Reading the interface of a minibinder for a BadM/Rrf2 family regulator

The starting design is a 66-residue minibinder whose two helices and connecting loop lie against a BadM/Rrf2 family transcriptional regulator from the PVC group.

Target sequence: MFKYGKTAQNAISAMSYLAKVYDGGETKISSKEIAEERQLPQTLVAKLLVTLSQAGLVDGARGPNGGYWLAKAPKDIVLYDIVRLFEKGGSGAMCPFGPDWCGNGEPCPLHDQLVELDGNLMSFLERTSLAVFEIGSQAEAGSGDSACYI

Starting binder: SELAAAALRDARRAIRRTRRFVSDMRKRKIPLSPELYDFLSSYLSYAKMAAGLLDDEKIERIIRGN

Here is the predicted structure of the unmutated complex.
């Protein structure tokens, strides 16, 4: 069973804001702005950004015009790329009902349904990219930016 | 957009499947363990984050059958 805890959810939430405003890294976003827009503690966001930066998913710059941005286009970052950084039980996920999961003992009455839900979650995490969050940026990028005419 | 439509369909599917699972769990008198709660909450967080269909209160209500 894959585990998808609150830390991973908070990281996805923070990353979703960077995806929403993504413009190829031209706009730098502070940890304060991310925290305000996603209603997260700023110290938590700062800690998440360290992990995300070390994994190569976020870039940062120091200085008065510094901040953070996605290191890759939103379409190139799937949710699993984020989740795997904060969850340790990838291939060896714990059974939600204890050690009887997957027939290691007598299976629970909802075994087949839980296996189906787990499979749907994994498929979702692996095929869903941050592009789902950049609707505003995709619309603006496709609206004929005058810089593109030059 | 196709990505937004796909995300919305996946979110609605997740909600429907979770409600079905909770209904079956209640019919069989299976208790809601913390581990099961965490799993179901993770499954619904897609709808919360990508499609805007849920918040934490609605997720709690779906999982606890309210």
């Amino acid at each position: 069973m894959f585990k998808y805890g609150k830390t991973a959810q908070n990281a996805i939430s923070a990353m979703s804001y960077l995806a929403k405003v993504y413009d190829g890294g031209e706009t730098k976003i502070s940890s304060k702005e991310i925290a305000e827009e996603r209603q997260l503690p700023q110290t938590l966001v700062a800690k998440l950004l360290v992990t995300l930066s070390q994994a190569g998913l976020v870039d940062g710059a120091r200085g008065p015009n510094g901040g953070y941005w996605l290191a890759k286009a939103p379409k190139d970052i799937v949710l699993y790329d984020i989740v795997r950084l904060f969850e340790k039980g990838g291939s060896g996920a714990m059974c939600p009902f204890g050690p009887d999961w997957c027939g290691n003992g007598e299976p629970c009455p909802l075994h087949d349904q839980l296996v189906e839900l787990d499979g749907n979650l994994m498929s979702f995490l692996e095929r869903t990219s941050l592009a789902v969050f950049e609707i505003g940026s995709q619309a603006e990028a496709g609206s004929g930016d005058s810089a593109c005419y030059i | 957009s196709e990505l937004a439509a796909a995300a919305l369909r996946d979110a609605r599917r997740a909600i429907r499947r979770t409600r079905r699972f909770v209904s079956d769990m209640r019919k069989r008198k299976i208790p809601l363990s913390p581990e099961l709660y965490d799993f179901l909450s993770s499954y619904l967080s897609y709808a919360k984050m990508a499609a805007g269909l849920l918040d934490d209160e609605k997720i709690e209500r779906i999982i606890r059958g309210n």

The binder's first helix runs along the target helix bearing L117 and R127, its loop meets target P96 and F97, and its second helix reaches the target's N-terminal residues. All structures and binding outcomes here are predictions, with no experiment behind them. Each variant is compared with the baseline, the best design up to that point.

Binder F39 rests against target M1, L114, L117 and D118. Where does F39N belong: stronger binder, weaker binder, or no change?

Prediction: Weaker binder. The model cannot place this variant reliably, so its contacts are unknown. A small polar amide is probably a poor replacement for a ring covering mostly nonpolar surface.

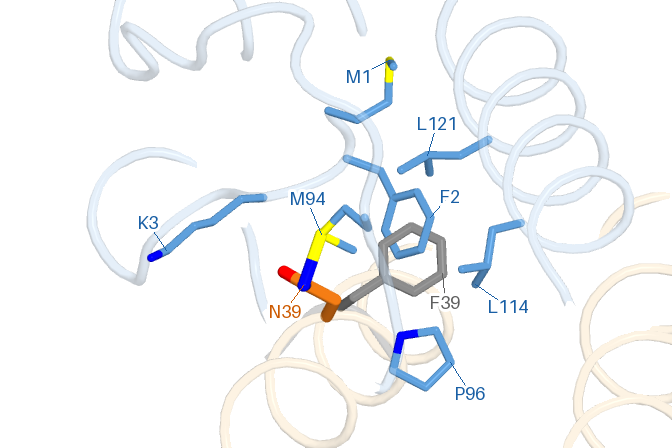
F39N near target M1, L114 and L121, with the old side chain gray, the new one orange and target residues blue. Each close-up shows one of several predicted models, with close polar atoms joined by dashes; the text counts only contacts that most of the models share.

Binder D24 grazes target L110 and Q113, while loop residue I30 sits on target F97 and L110. Does the D24E, I30M variant outperform the baseline?

Prediction: Yes, it does. E24 remains peripheral, but M30 adds target W101, C108 and P109 to the old contacts. Flexible methionine may fill this hydrophobic patch better, though neither substitution is tested alone. Both enter the baseline.

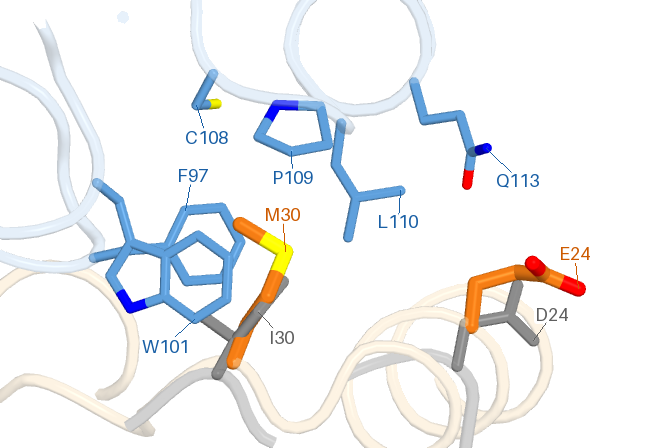
I30M and D24E with target F97, W101, P109 and L110.

Binder L3 touches target A131 and V132, and Y46, in the second helix, lies on target L121 and F124. Are L3I and Y46E together harmful or helpful?

Prediction: Harmful. I3 keeps only target V132, and E46 only F124. Putting a carboxylate on a hydrophobic surface is a plausible cost, but L3I may contribute.

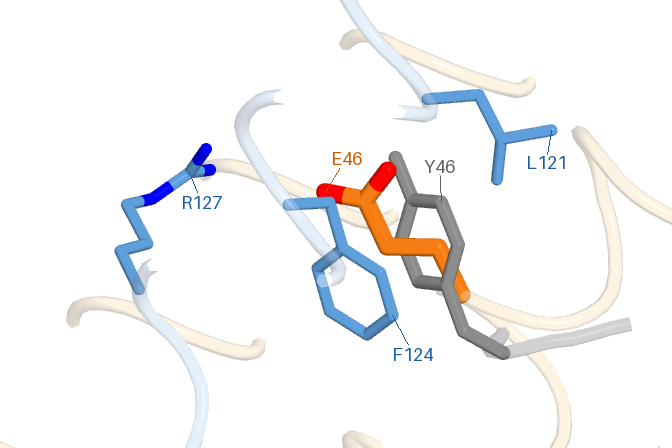
Y46E beside target L121, F124 and R127.

Binder R17 touches target N120; F39 meets target M1, L117, D118 and L121; Y43 covers target L117, N120 and L121. Is binding lower or higher after R17E, F39Y and Y43A?

Prediction: Much lower, and the binder shifts. Y39 hydrogen-bonds to target D118 and E17 to N120, but E17 lies near the like-charged target E116, and A43 retains only L121. Repulsion and the lost ring probably outweigh the hydrogen bonds.

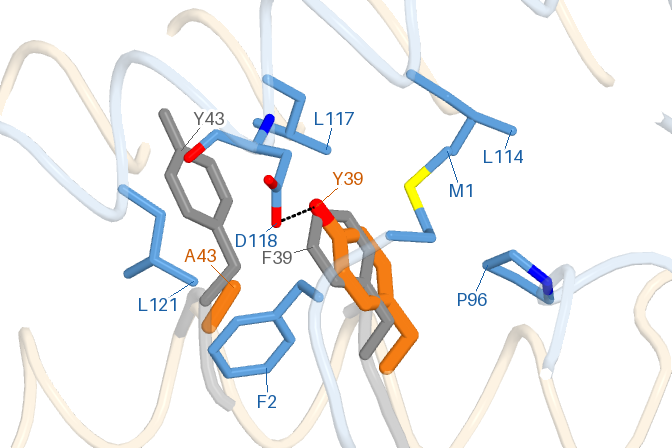
F39Y and Y43A with target L114, L117, D118 and L121.

Binder S1 brushes target S137, D10 touches target F124 and forms a salt bridge with R127, and F39 sits as before. Would skipping the S1H, D10E, F39W variant mean missing a better binder?

Prediction: No, binding declines. H1 reaches target E140, and W39 hydrogen-bonds to the backbone of target F2 but leaves L121. E10 loses the salt bridge despite keeping its charge. Either loss could matter.

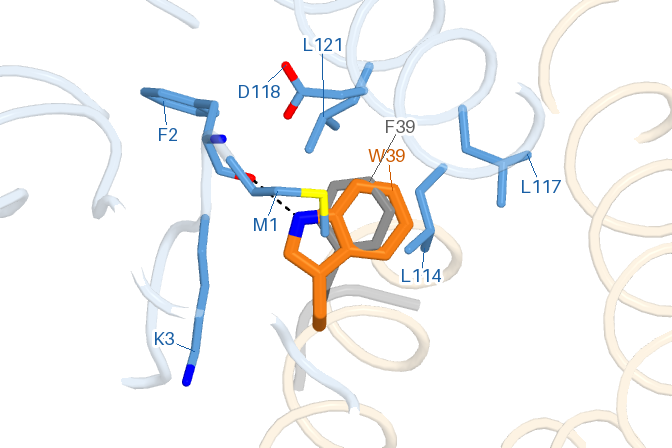
F39W among target M1, F2, K3, L117 and D118.

Binder P31, in the loop, contacts target F97 and W101; L36 contacts target P96 and F97; A51 has no consistent partner. Which bin fits P31L, L36I and A51L together: stronger, weaker or unchanged?

Prediction: Much weaker, with no trustworthy placement of the binder. Losing a rigid proline and introducing a beta-branched helix residue might disturb the turn, but the cause cannot be assigned.

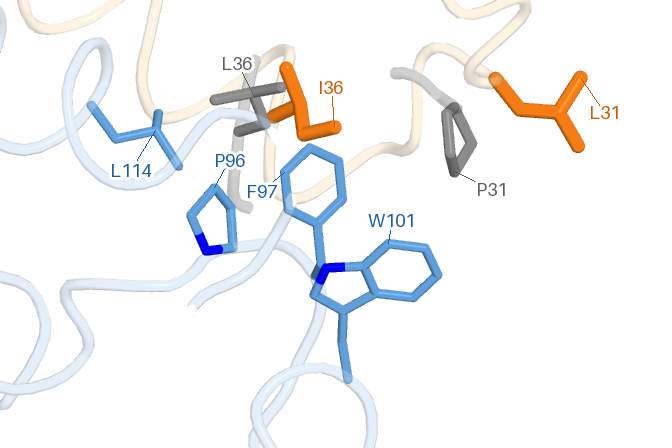
L36I and P31L near target P96, F97 and W101.

Binder L3 still touches target A131 and V132, P31 target F97 and W101, and Y46 target L121 and F124. Is it correct that the L3W, P31T, Y46M variant beats the baseline?

Prediction: No, it underperforms. M46 keeps both partners, while W3 loses target A131 and T31 only skims F97. Thinner packing at the tip and loop may be responsible, or methionine may be an imperfect substitute for a ring.

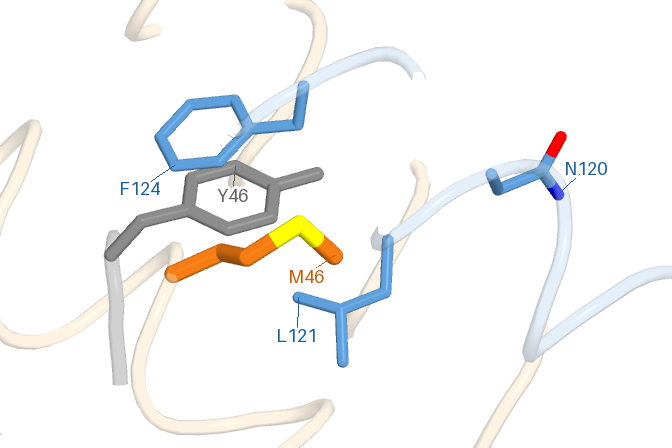
Y46M with target N120, L121 and F124.

Binder A47, in the second helix, makes no lasting contact with the target. Does A47F harm or help the complex?

Prediction: It helps. F47 settles on target L121 and F124, apparently covering hydrophobic surface that alanine cannot reach. The binder shifts, bringing its R17 and R20 into salt bridges with target E116, while P31 loses its contacts. A47F joins the baseline.

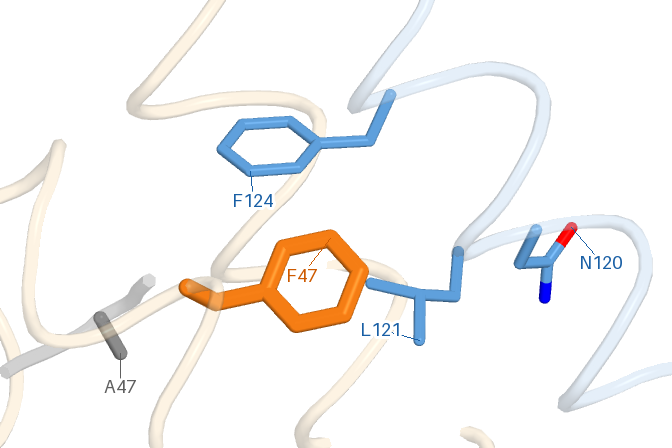
A47F next to target N120, L121 and F124.

Binder Y43 now lies against target F2, L117 and L121. Does Y43W leave binding lower or higher?

Prediction: Much lower. W43 keeps target L117 and L121 and trades F2 for D118, while binder Y46 loses a hydrogen bond to the backbone of target G5. The bulkier indole probably fits poorly and unsettles its neighbors.

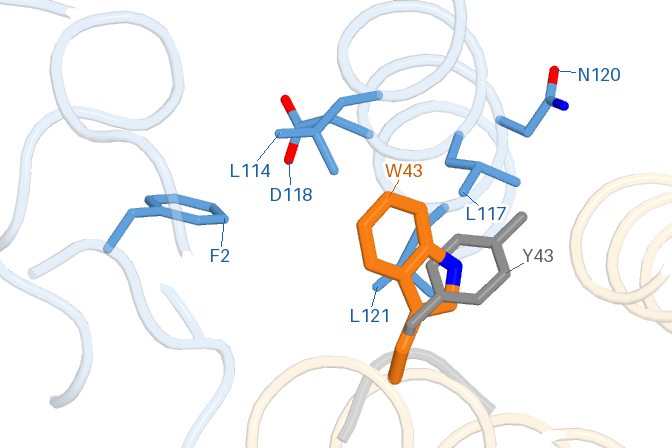
Y43W among target F2, L117, D118 and L121.

Binder Y46 has that hydrogen bond and touches target Y4, Q9, I12, L121 and L125. Binder S45 grazes target Q9, and E57 has no regular partner. Would skipping the S45N, Y46F, E57A variant mean missing a better binder?

Prediction: Yes, it binds better. F46 gives up the hydrogen bond, keeps the packing and adds target A8; N45 and A57 remain marginal. This largely nonpolar pocket may prefer a ring without a hydroxyl, although that change is not isolated. All three are carried forward.

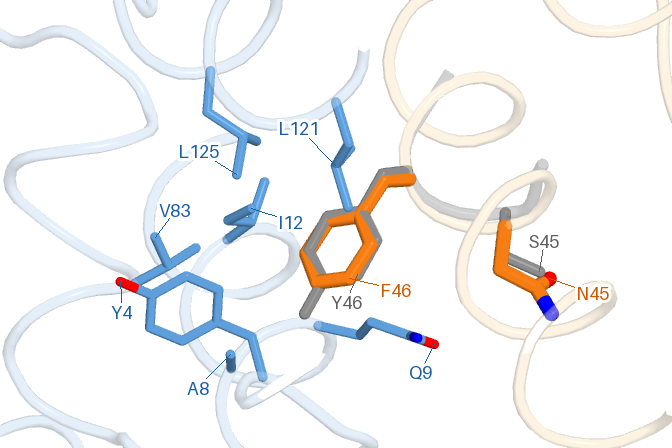
Y46F and S45N with target Y4, A8, Q9, I12 and L125.

Binder R17 hydrogen-bonds to target N120, and M49 contacts target Q9, I12, S13 and I150. Do R17F and M49F give a stronger binder, a weaker one, or no change?

Prediction: A weaker one, in a shifted position. F17 lies on target Q113, E116 and L117 without the hydrogen bond, and F49 exchanges its old partners for target F133. Rigid rings may suit these sites less than flexible chains do.

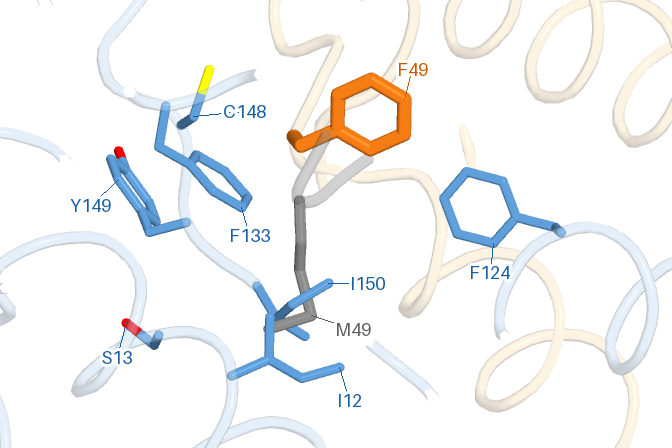
M49F near target I12, S13, F133 and I150.

Binder L8 only brushes target A139, and F47 rests on target L121 and F124. Does the L8Q, F47G variant outperform the baseline?

Prediction: No, it falls far short. Q8 stays at the margin, and G47 loses both partners. Given the earlier gain from A47F, the missing ring is the likely cause, and glycine may also loosen the helix.

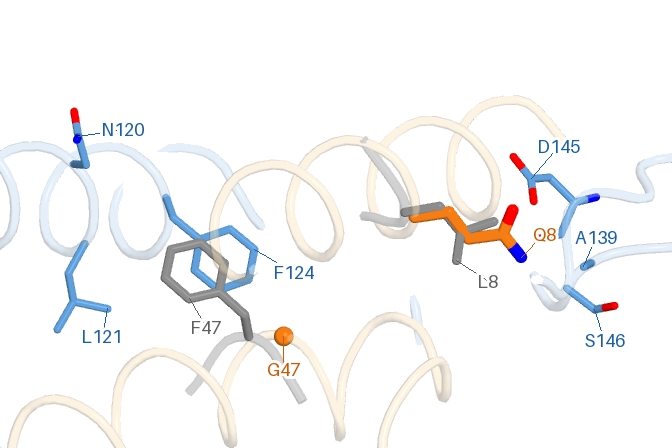
F47G and L8Q with target L121, F124 and A139.

Binder L8 again has just its light contact with target A139. Is L8R harmful or helpful?

Prediction: Neither; it is roughly neutral and is not kept. R8 finds no stable partner. This position seems to contribute little, which supports attributing the previous decline to F47G.

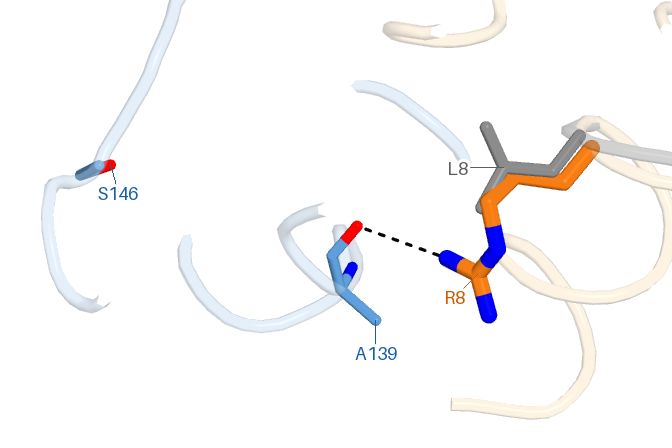
L8R near target A139 and S146.

Neither binder T18, in the first helix, nor G52, in the second, touches the target consistently. Is binding lower or higher after T18V and G52N?

Prediction: Higher. V18 only skims target L117 and N52 has no partner, so their own contacts do not explain the gain. The binder shifts, placing its A4 on target V132 and A7 on F124. Better internal packing or a steadier helix might be responsible. Both substitutions are retained.

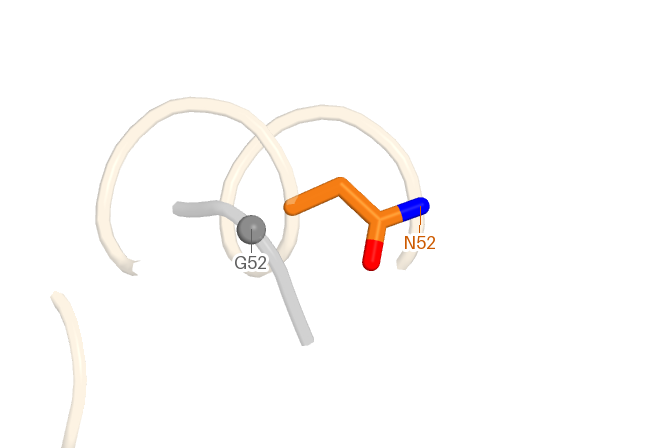
G52N, with the old binder overlaid on the new pose and no target residue near enough to draw.

Binder N66, at the C-terminus, hydrogen-bonds to the backbone of target I135 and S137. Would skipping N66Q mean missing a better binder?

Prediction: No, it binds about the same, and the baseline stands. Q66 loses those bonds and merely brushes target I135 and G136, suggesting that these terminal bonds add little.

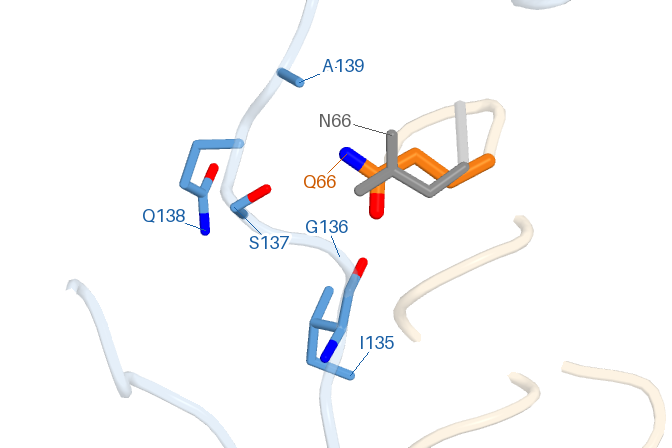
N66Q beside target I135, G136 and S137.

Binder N45 lightly touches target Q9. Should N45H be sorted as stronger, weaker or unchanged?

Prediction: Essentially unchanged, so N45 stays. H45 makes the same faint contact, as might be expected at a tolerant edge of the interface.

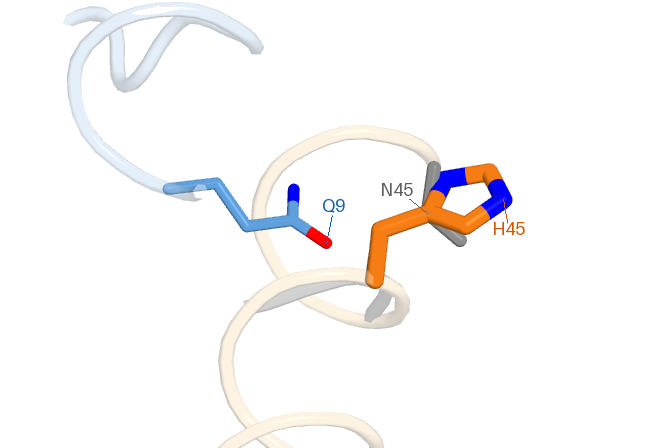
N45H next to target Q9.

Binder A7 sits on target F124 and V132, L53 on target R38 and F133, and E60 touches target I135 and forms a salt bridge with K20. Is it correct that the A7T, L53I, E60L variant beats the baseline?

Prediction: No, it does far worse. T7 keeps its partners, I53 loses target R38, and L60 loses both contacts. Binder D10's salt bridge and R17's hydrogen bond also disappear. Lost polar pairing and awkward beta-branched residues in the helices could both contribute.

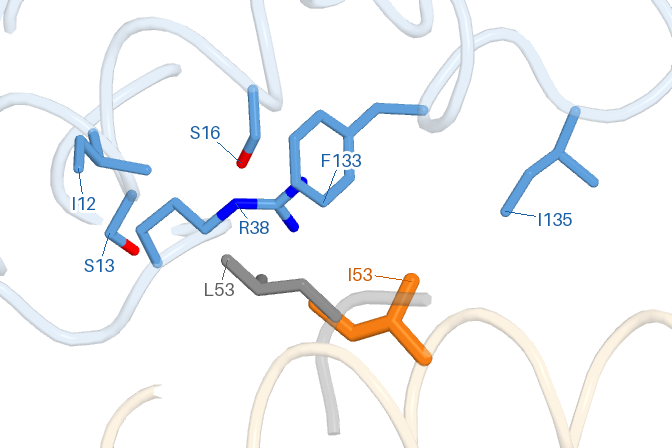
L53I with target I12, R38, F133 and I135.

The best design overall carries T18V, D24E, I30M, S45N, Y46F, A47F, G52N and E57A. It is predicted to bind far better than the start, with a confidently modelled interface.

Final binder: SELAAAALRDARRAIRRVRRFVSEMRKRKMPLSPELYDFLSSYLNFFKMAANLLDDAKIERIIRGN

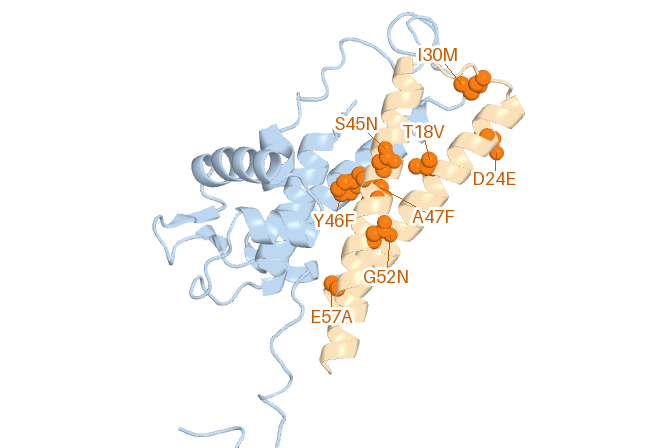
The final complex, with the target pale blue, the binder pale orange and side chains that differ from the start as orange spheres.

The predictions favor an aromatic core against the target's hydrophobic helix face: binder F39 on target L114 and L117, Y43 on L117 and L121, and F46 and F47 on L121 and F124. Binder F21 extends this face, though it is never varied. Single substitutions give the firmest lessons, favoring phenylalanine over asparagine at 39, tyrosine over tryptophan at 43, and phenylalanine over alanine at 47.

Evidence from combined substitutions is less certain. It favors flexible methionine at binder 30, against target F97, W101 and L110, and at 49, against Q9 and I12. It also supports keeping binder P31, L36, L53 and a small A7, along with the polar links from binder D10, R17 and E60 to target R127, N120 and K20. Binder positions 8, 45 and 66 appear tolerant. The predictions argue against polar, tiny or oversized replacements in the aromatic core, and against an acidic side chain near target E116.